Substitutions in a minibinder against a CENP-V/GFA domain-containing protein

The target is a CENP-V/GFA domain-containing protein from Alphaproteobacteria.

Target sequence: MERQGGCACGAVRYVVTGGPLRVGLCHCLTCRKRHGAPFNAFAAFRSDKVRVGGETQAWTGAEHGLIHGCAVCGAPLFWTAEGEGDGEIEIHLGGLDAIGQFTPQYEVWVKRREPWLPPLNVPQYVENRPAGMAT

Starting binder sequence: GKKLSAAEVLRKISKLKIKKFTVKLDGKSFTITKKQLKREIRKMLNAGKRKFTLETDDYRVTLSLNRKKGMISVKATRKSTGKSAAISVFLLLN

This is the structural model for those sequences.
């Protein structure tokens, strides 16, 4: 099953295939500041499940990887892991063309959740999930 | 997923409409043309390398290729601050 998405202006497009490795909500300071919404909802995929076209501007955050936005409109898009072999791409759910495709399975960095935003009925983590897991 | 062959990478670079790529970090600009990019990527492919790095006193500029993601990145890092910026080109949907 293929799902499409991209930035607001159309300059960057992507296609994801199959199911994600995980779907989460992150309230960390970086996610709050880079998305304009006070959290990031994401779905992580193995890199070979994601085809991307277009040009992004990217920067390195605190993690090993690149945080990408559209080079034309600035829309936040995804995070790509650095490394050899099978890396990961975390897609921002807001970039998907269709709604309702993925539901968060956990929340991380809940210590920074806005007080007016009620928690989802899923596991809650004060900061990152246990070692060996991505954000 | 299959990674792009060396020939596919070079062909897809040739199809890019953008003719130059500029990374800006802390008031410094680093530019590579499409012709230069293709030439350097070809050298990397021939040598079996995925990265090529140039350094100045305070900056490191890395050209990298990930054939599985179809991603080429030009990343500048300022050594004194650890800050980085990049421009990335994705080839799998072009």
């Amino acid at each position: 099953m293929e799902r499409q998405g991209g930035c607001a202006c159309g300059a960057v497009r992507y296609v994801v295939t199959g199911g994600p490795l995980r779907v989460g909500l992150c309230h960390c300071l970086t996610c709050r500041k880079r998305h304009g919404a006070p959290f990031n909802a994401f779905a992580a995929f193995r890199s070979d499940k994601v085809r991307v076209g277009g040009e992004t501007q990217a920067w390195t955050g605190a993690e090993h990887g690149l945080i990408h936005g559209c080079a034309v409109c600035g829309a936040p898009l995804f995070w790509t892991a650095e490394g050899e072999g099978d890396g990961e791409i975390e897609i921002h759910l807001g970039g998907l063309d269709a709604i309702g495709q993925f539901t968060p399975q956990y929340e991380v960095w809940v210590k920074r959740r806005e007080p007016w935003l009620p928690p989802l009925n899923v596991p809650q983590y004060v900061e990152n999930r246990p070692a060996g897991m991505a954000t | 997923g299959k990674k792009l062959s060396a020939a596919e990478v070079l062909r897809k670079i040739s199809k890019l409409k953008i003719k130059k790529f500029t990374v800006k970090l802390d008031g410094k600009s680093f530019t590579i043309t499409k012709k230069q990019l293709k030439r350097e990527i070809r050298k990397m492919l021939n040598a079996g390398k995925r990265k090529f790095t140039l350094e100045t006193d305070d900056y490191r500029v890395t050209l990298s290729l990930n054939r599985k993601k179809g991603m080429i990145s030009v990343k500048a890092t300022r050594k004194s601050t650890g800050k980085s910026a990049a421009i990335s080109v994705f080839l799998l949907l072009n």

All structures and binding outcomes described here are computed, and none has been measured.

1. What happens when a loop leucine near the binder's C-terminus becomes lysine, in Leu93Lys? The result is a large predicted loss. Leu93 lies against target Arg13, Tyr14, Arg51, Val52 and Gly53, and its backbone hydrogen-bonds to that of Val52. With lysine, the binder cannot be placed reliably on the target. A positive charge probably sits badly between these arginines, so Leu93 stays.

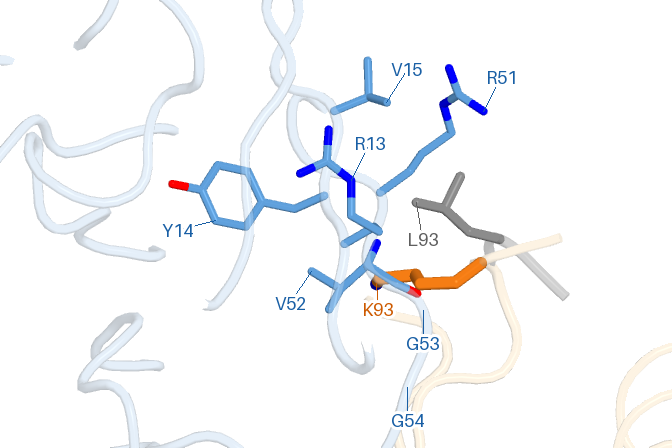
Leu93Lys overlaid on the earlier design's pose, with the old side chain gray, the new one orange and target residues, including Arg13, Tyr14 and Arg51, blue. Only one of the repeated predictions is pictured each time, with dashes for its possible hydrogen bonds; the text goes by what most predictions agree on, which may be fewer bonds.

2. Does Leu91Val, a modest change in the same binder loop, make a difference? The variant is expected to be a much weaker binder than the starting design. Leu91 only grazes target Val52, yet valine leaves no dependable model of the complex. So faint a contact does not explain the result, though the shorter, branched valine may alter the loop's shape.

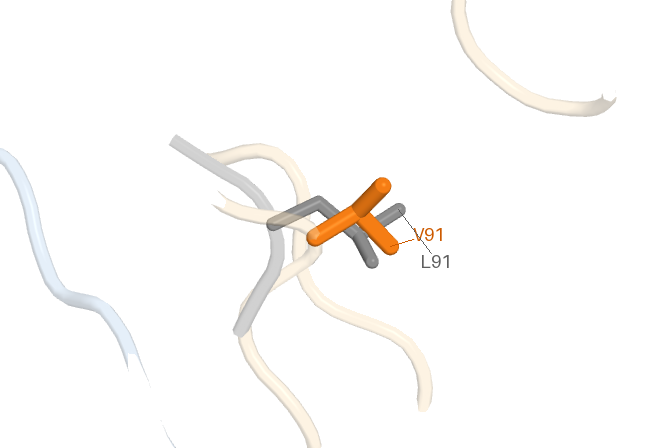
Leu91Val overlaid on the earlier design's pose, with no target residue near enough to be drawn.

3. How does a polar side chain fare there, in Leu91Asn? It too is predicted to impair binding greatly. The light touch on target Val52 again gives way to an uncertain binding arrangement. Since neither valine nor asparagine can stand in, leucine may be supporting the binder's own structure. The starting design remains the best design so far.

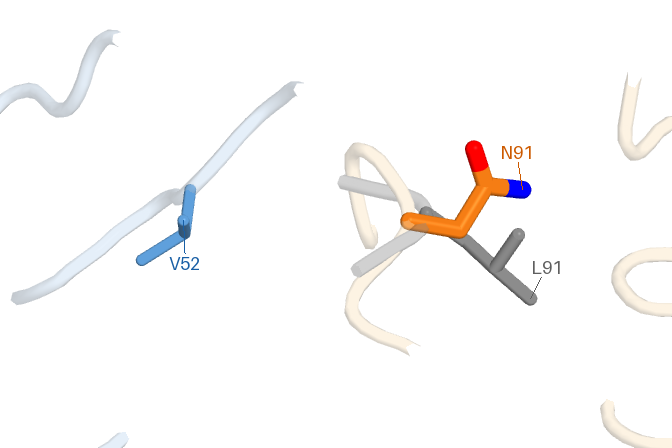
Leu91Asn beside target Val52.

4. What comes of removing a hydroxyl from the binder's sixth strand with Ser88Ala? This is predicted to improve binding. Serine and alanine make the same backbone hydrogen bond with target Thr56, while elsewhere binder Lys68 gains a contact with target Gly85. A small nonpolar side chain may be easier to bury where the strands pair, although the local contacts do not show a cause. Ala88 is carried forward.

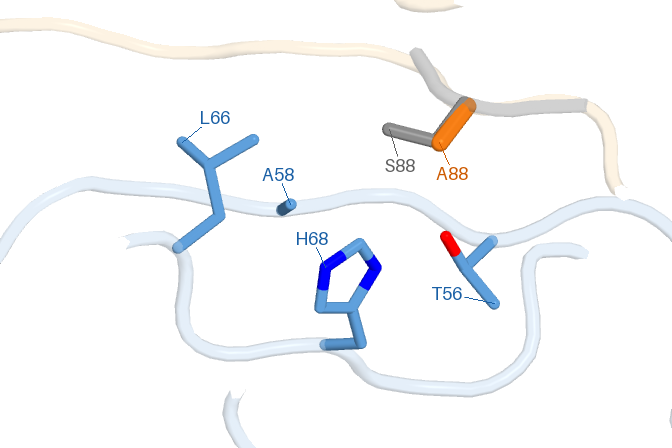
Ser88Ala with target Thr56, Ala58, Leu66 and His68.

5. Further along that strand, what does Phe90Leu do? It gives a far poorer predicted binder than the best design so far. Phe90 nestles among target Val52, Gly53, Thr56, His68 and Phe78, and its backbone pairs with Gly54. The leucine variant has no well-defined position on the target. Leucine is still hydrophobic, which suggests that this site needs the size or flat shape of the ring.

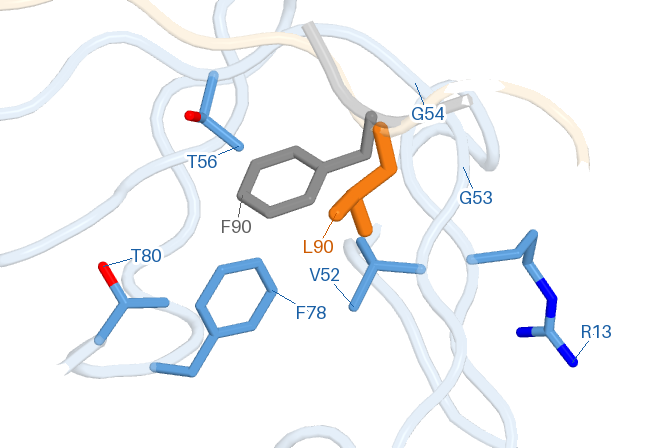
Phe90Leu overlaid on the earlier design's pose, near target Val52, Gly53, Thr56 and Phe78.

6. What if binder loop position 92 gives up its side chain, in Leu92Gly? Binding is predicted to weaken sharply, and the substitution is dropped. Leu92 rests on target Arg51 and makes a backbone hydrogen bond with Val52. Glycine could in principle make that bond, but no convincing complex emerges. Its flexibility may loosen the backbone pairing, and it offers Arg51 no side chain to lie against.

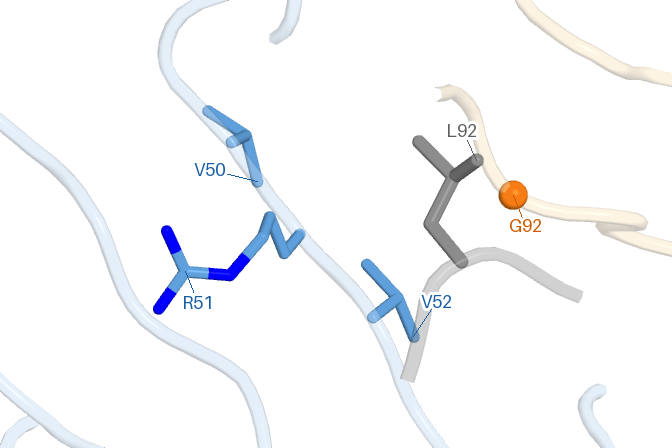
Leu92Gly with target Val50, Arg51 and Val52.

7. How does the binder respond to an acid in place of its ring, in Phe90Glu? The predicted loss is large. The fit of Phe90 against target Val52, His68, Phe78 and their neighbors is replaced by an unresolved binding mode. Glutamate would probably have to shed water to enter this largely nonpolar site, while supplying little of the ring's surface. Phe90 stays.

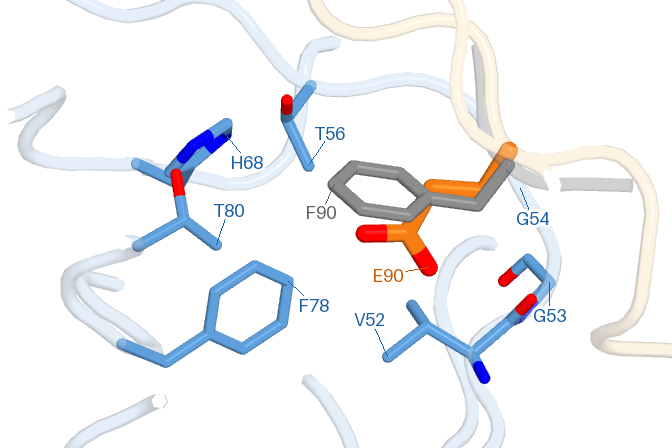
Phe90Glu overlaid on the earlier design's pose, near target Val52, Thr56, His68 and Phe78.

8. What is the effect of Lys69Leu, in the loop between the binder's fourth and fifth strands? The variant is expected to be a stronger binder. Lys69 touches target Ser47 and hydrogen-bonds to the backbone of Ala81. Leucine gives up that bond, keeps Ser47 and reaches Thr80, while binder Lys68 loses its contact with target Gly85. This patch seems to suit a nonpolar side chain better than a charged one. Leu69 joins Ala88 in the best design so far.

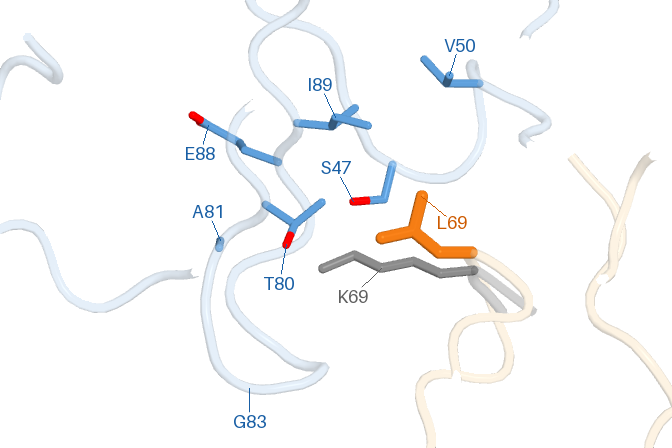
Lys69Leu with target residues including Ser47, Thr80, Ala81 and Ile89.

9. How does a neutral polar residue do at binder position 93, in Leu93Gln? It makes a poorer predicted binder and is not kept. Glutamine preserves the backbone bond to target Val52 and the contact with Arg13, and it touches Gly53, but leucine's packing against Tyr14, Arg51 and Val52 is gone. Together with step 1, this suggests that the site prefers a hydrophobic side chain, even when the alternative is uncharged.

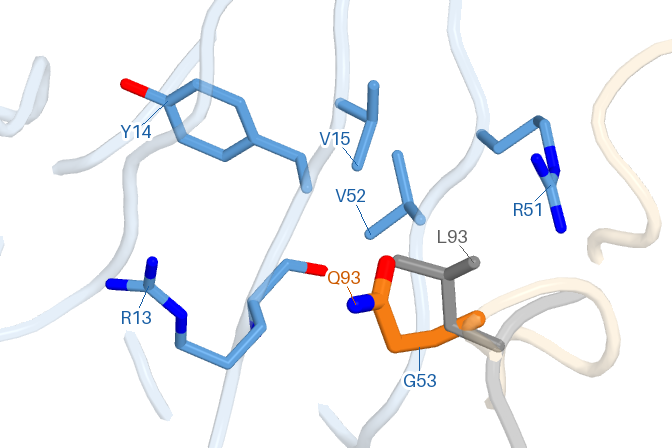
Leu93Gln with target residues including Arg13, Tyr14, Arg51, Val52 and Gly53.

10. What follows from Lys75Tyr, on the binder's fifth strand? It is predicted to impair binding. Lys75 forms a salt bridge with target Glu82, whereas tyrosine leans on Thr60 and Leu66 instead. The new packing apparently does not repay the lost charge pair, so Lys75 is retained.

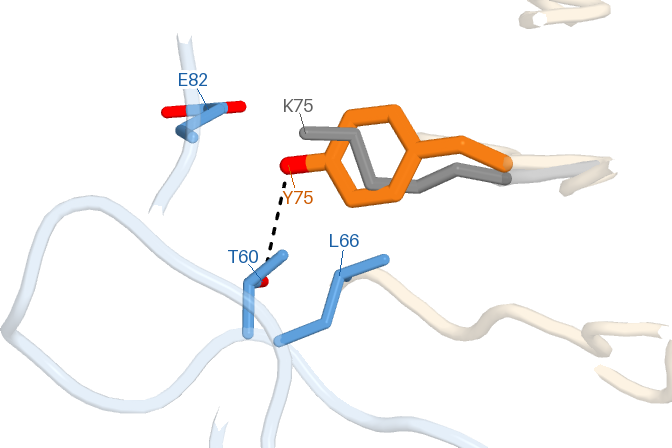
Lys75Tyr with target Thr60, Leu66 and Glu82.

11. What does proline do in the binder's sixth strand, in Phe90Pro? This variant is expected to be a far weaker binder and is set aside. Phe90 both fills the site by target His68 and Phe78 and pairs with the backbone of Gly54, but the proline variant cannot be positioned with any certainty. Proline lacks an aromatic ring and a backbone NH, so it probably disturbs packing and strand pairing together.

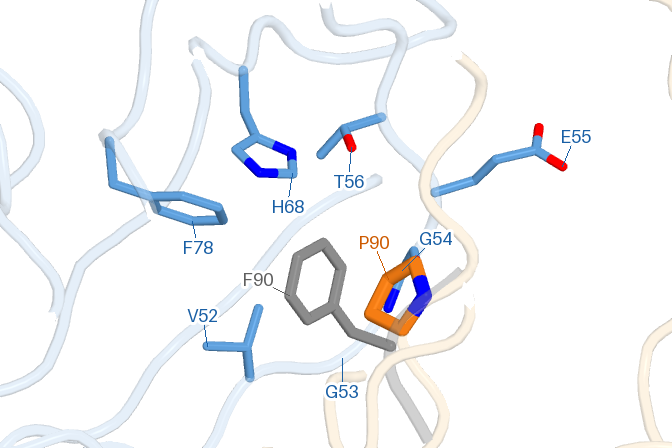
Phe90Pro overlaid on the earlier design's pose, near target Val52, Gly54, His68 and Phe78.

12. Does it matter if a binder loop loses a positive charge, in Arg50Asn? Predicted binding is essentially unchanged. Arg50 lies against target Glu84 and forms a salt bridge with it, while asparagine makes no lasting contact with the target. This bridge may contribute little, as is common for charge pairs open to water. The best design so far keeps Arg50.

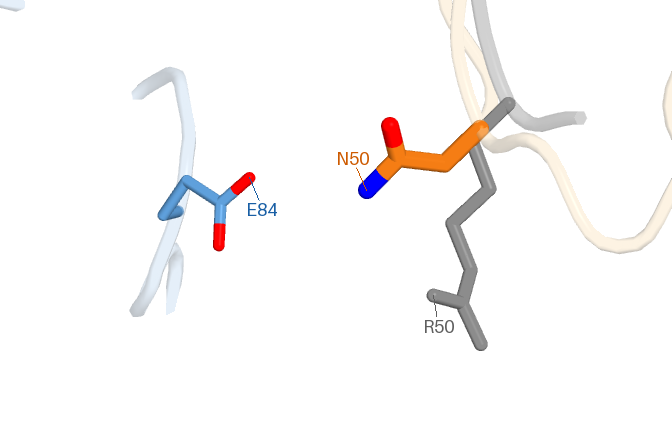
Arg50Asn beside target Glu84.

13. How does Phe90Glu fare now that the binder carries Leu69? Once more it is a large predicted loss. The ring's contacts around target Val52, His68 and Phe78 are given up, and no trustworthy arrangement takes their place. Leu69 evidently cannot make up for the missing phenylalanine, which stays.

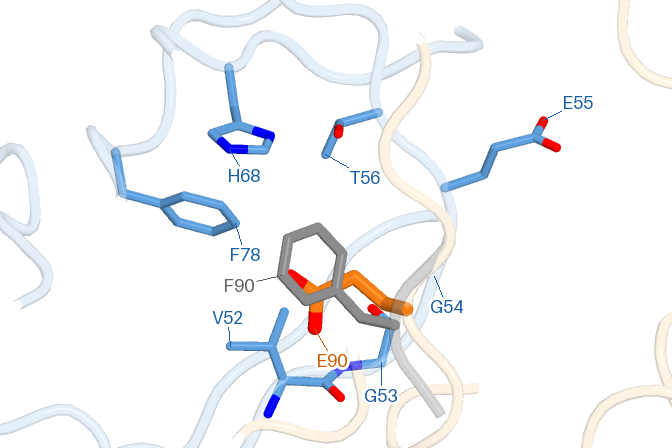
Phe90Glu overlaid on the earlier design's pose, with target Val52, Glu55, His68 and Phe78 among the residues drawn.

14. What happens with a polar side chain at binder position 92, in Leu92Gln? The substitution is predicted to strengthen binding and is carried forward. Like leucine, glutamine rests on target Arg51 and keeps the backbone bond to Val52. Elsewhere, binder Gly1 gains backbone hydrogen bonds with target Ser47 and Val50, and binder Lys68 gains a salt bridge with target Asp86. Read alongside step 6, this suggests that the position needs a side chain to meet Arg51, but not a hydrophobic one.

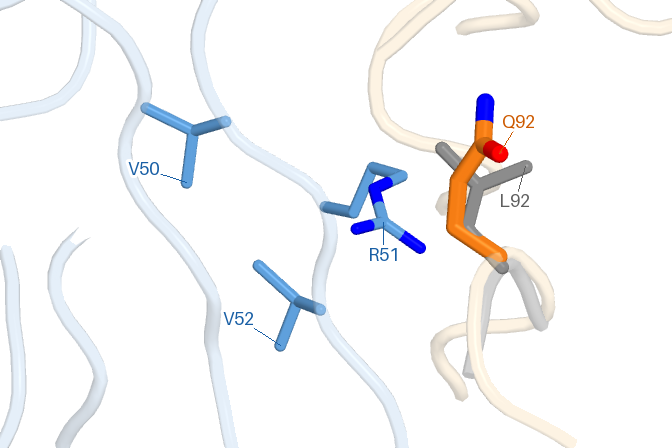
Leu92Gln with target Val50, Arg51 and Val52.

15. What does a positive charge on the binder's sixth strand bring, in Ile87Arg? It brings a predicted gain. Ile87 only brushes target Thr56 and Gln57, whereas arginine lies along Glu55 and forms a salt bridge with it. Binder Ile18 and Val89 lose their contacts with that glutamate, and the bridge from binder Lys68 to target Asp86 disappears. Giving Glu55 an oppositely charged partner probably outweighs these losses, and Arg87 is kept.

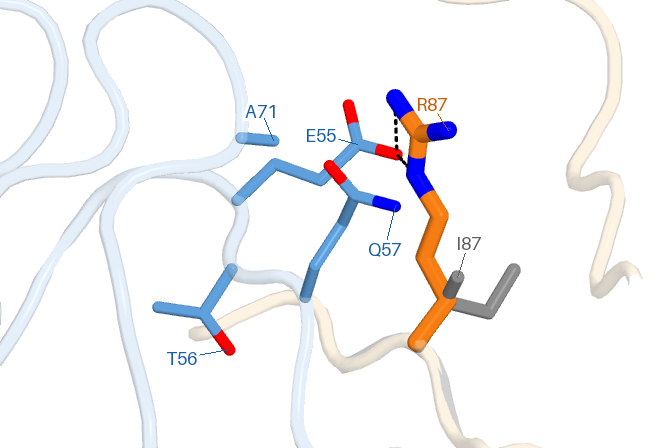
Ile87Arg with target Glu55, Thr56, Gln57 and Ala71.

16. How does Phe21Leu, on the binder's first strand, compare with the best design so far? It is a better predicted binder. Phe21 scarcely reaches target Glu55, but leucine settles against it. Binder Gly1 and Lys24 gain backbone hydrogen bonds to target Asp48 and Gln57, respectively, and binder Lys68 meets target Ser47. Packing is lost between binder Leu69 and target Thr80, and between binder Ala86 and target Ala58. The smaller side chain may let the first strand sit closer to the target. Leu21 is carried forward.

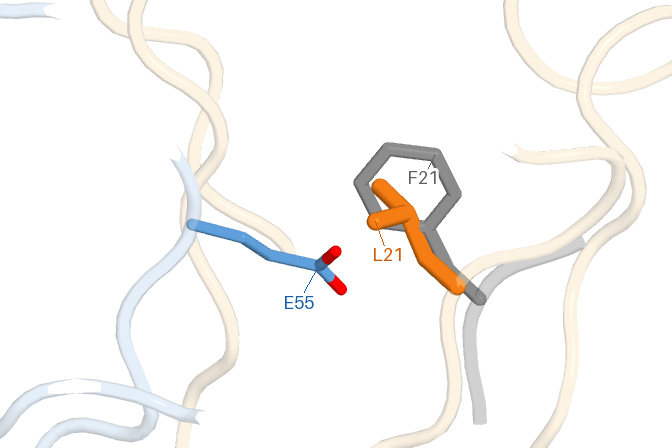
Phe21Leu beside target Glu55.

17. In this altered setting, what does restoring the binder's lysine with Leu69Lys do? It is predicted to weaken binding greatly, so Leu69 stays. Lysine keeps leucine's contacts with target Ser47 and Ile89 and adds Thr80. Binder Lys68 regains its bridge to target Asp86, and binder Ala86 its packing against target Ala58. However, backbone hydrogen bonds vanish from binder Gly1 to target Ser47 and Val50, and from binder Lys24 to target Gln57. Those losses, and perhaps the cost of placing a charge by Ile89, may outweigh the added contacts.

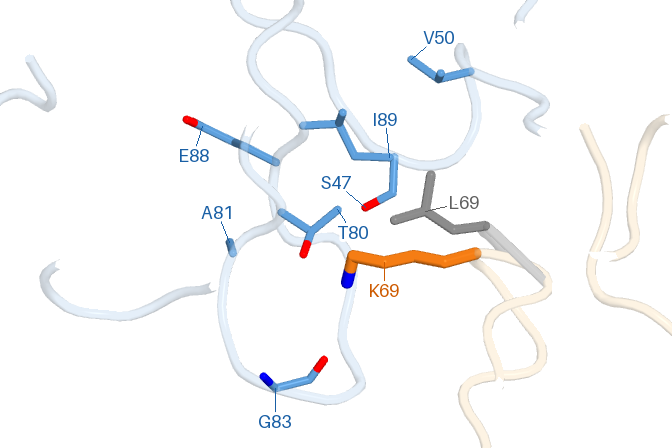
Leu69Lys with target residues including Ser47, Val50, Thr80 and Ile89.

The best design overall comes from step 16 and combines Phe21Leu, Lys69Leu, Ile87Arg, Ser88Ala and Leu92Gln. It is expected to be a much stronger binder than the starting design, and its interface is modelled with confidence.

Final binder sequence: GKKLSAAEVLRKISKLKIKKLTVKLDGKSFTITKKQLKREIRKMLNAGKRKFTLETDDYRVTLSLNRKLGMISVKATRKSTGKSAARAVFLQLN

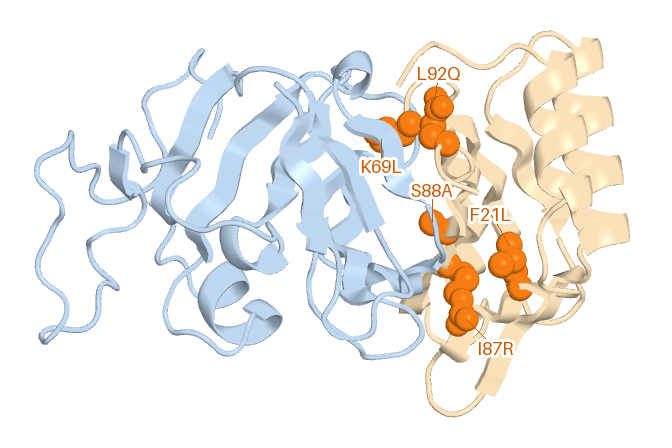
The whole final complex, with the target pale blue, the binder pale orange and the side chains that differ from the start shown as orange spheres.

The predictions favor a binder whose sixth strand and following loop pair, backbone to backbone, with target Val52, Gly54, Thr56 and Ala58. Along that stretch of the binder they favor the aromatic Phe90 against target His68 and Phe78, and the hydrophobic Leu93 against target Tyr14 and Arg51. They also favor alanine over serine at binder position 88, glutamine over leucine at 92, and leucine at 91 despite its scant contact.

Around this core, the predictions favor leucine at binder position 69, by target Ser47 and Ile89, and at binder position 21, by target Glu55. Positive side chains are preferred at binder positions 75 and 87, facing target Glu82 and Glu55, while the bridge from binder Arg50 to target Glu84 appears dispensable. The binder choices they argue against are leucine, glutamate or proline at 90, valine or asparagine at 91, glycine at 92, lysine or glutamine at 93, tyrosine at 75 and lysine at 69.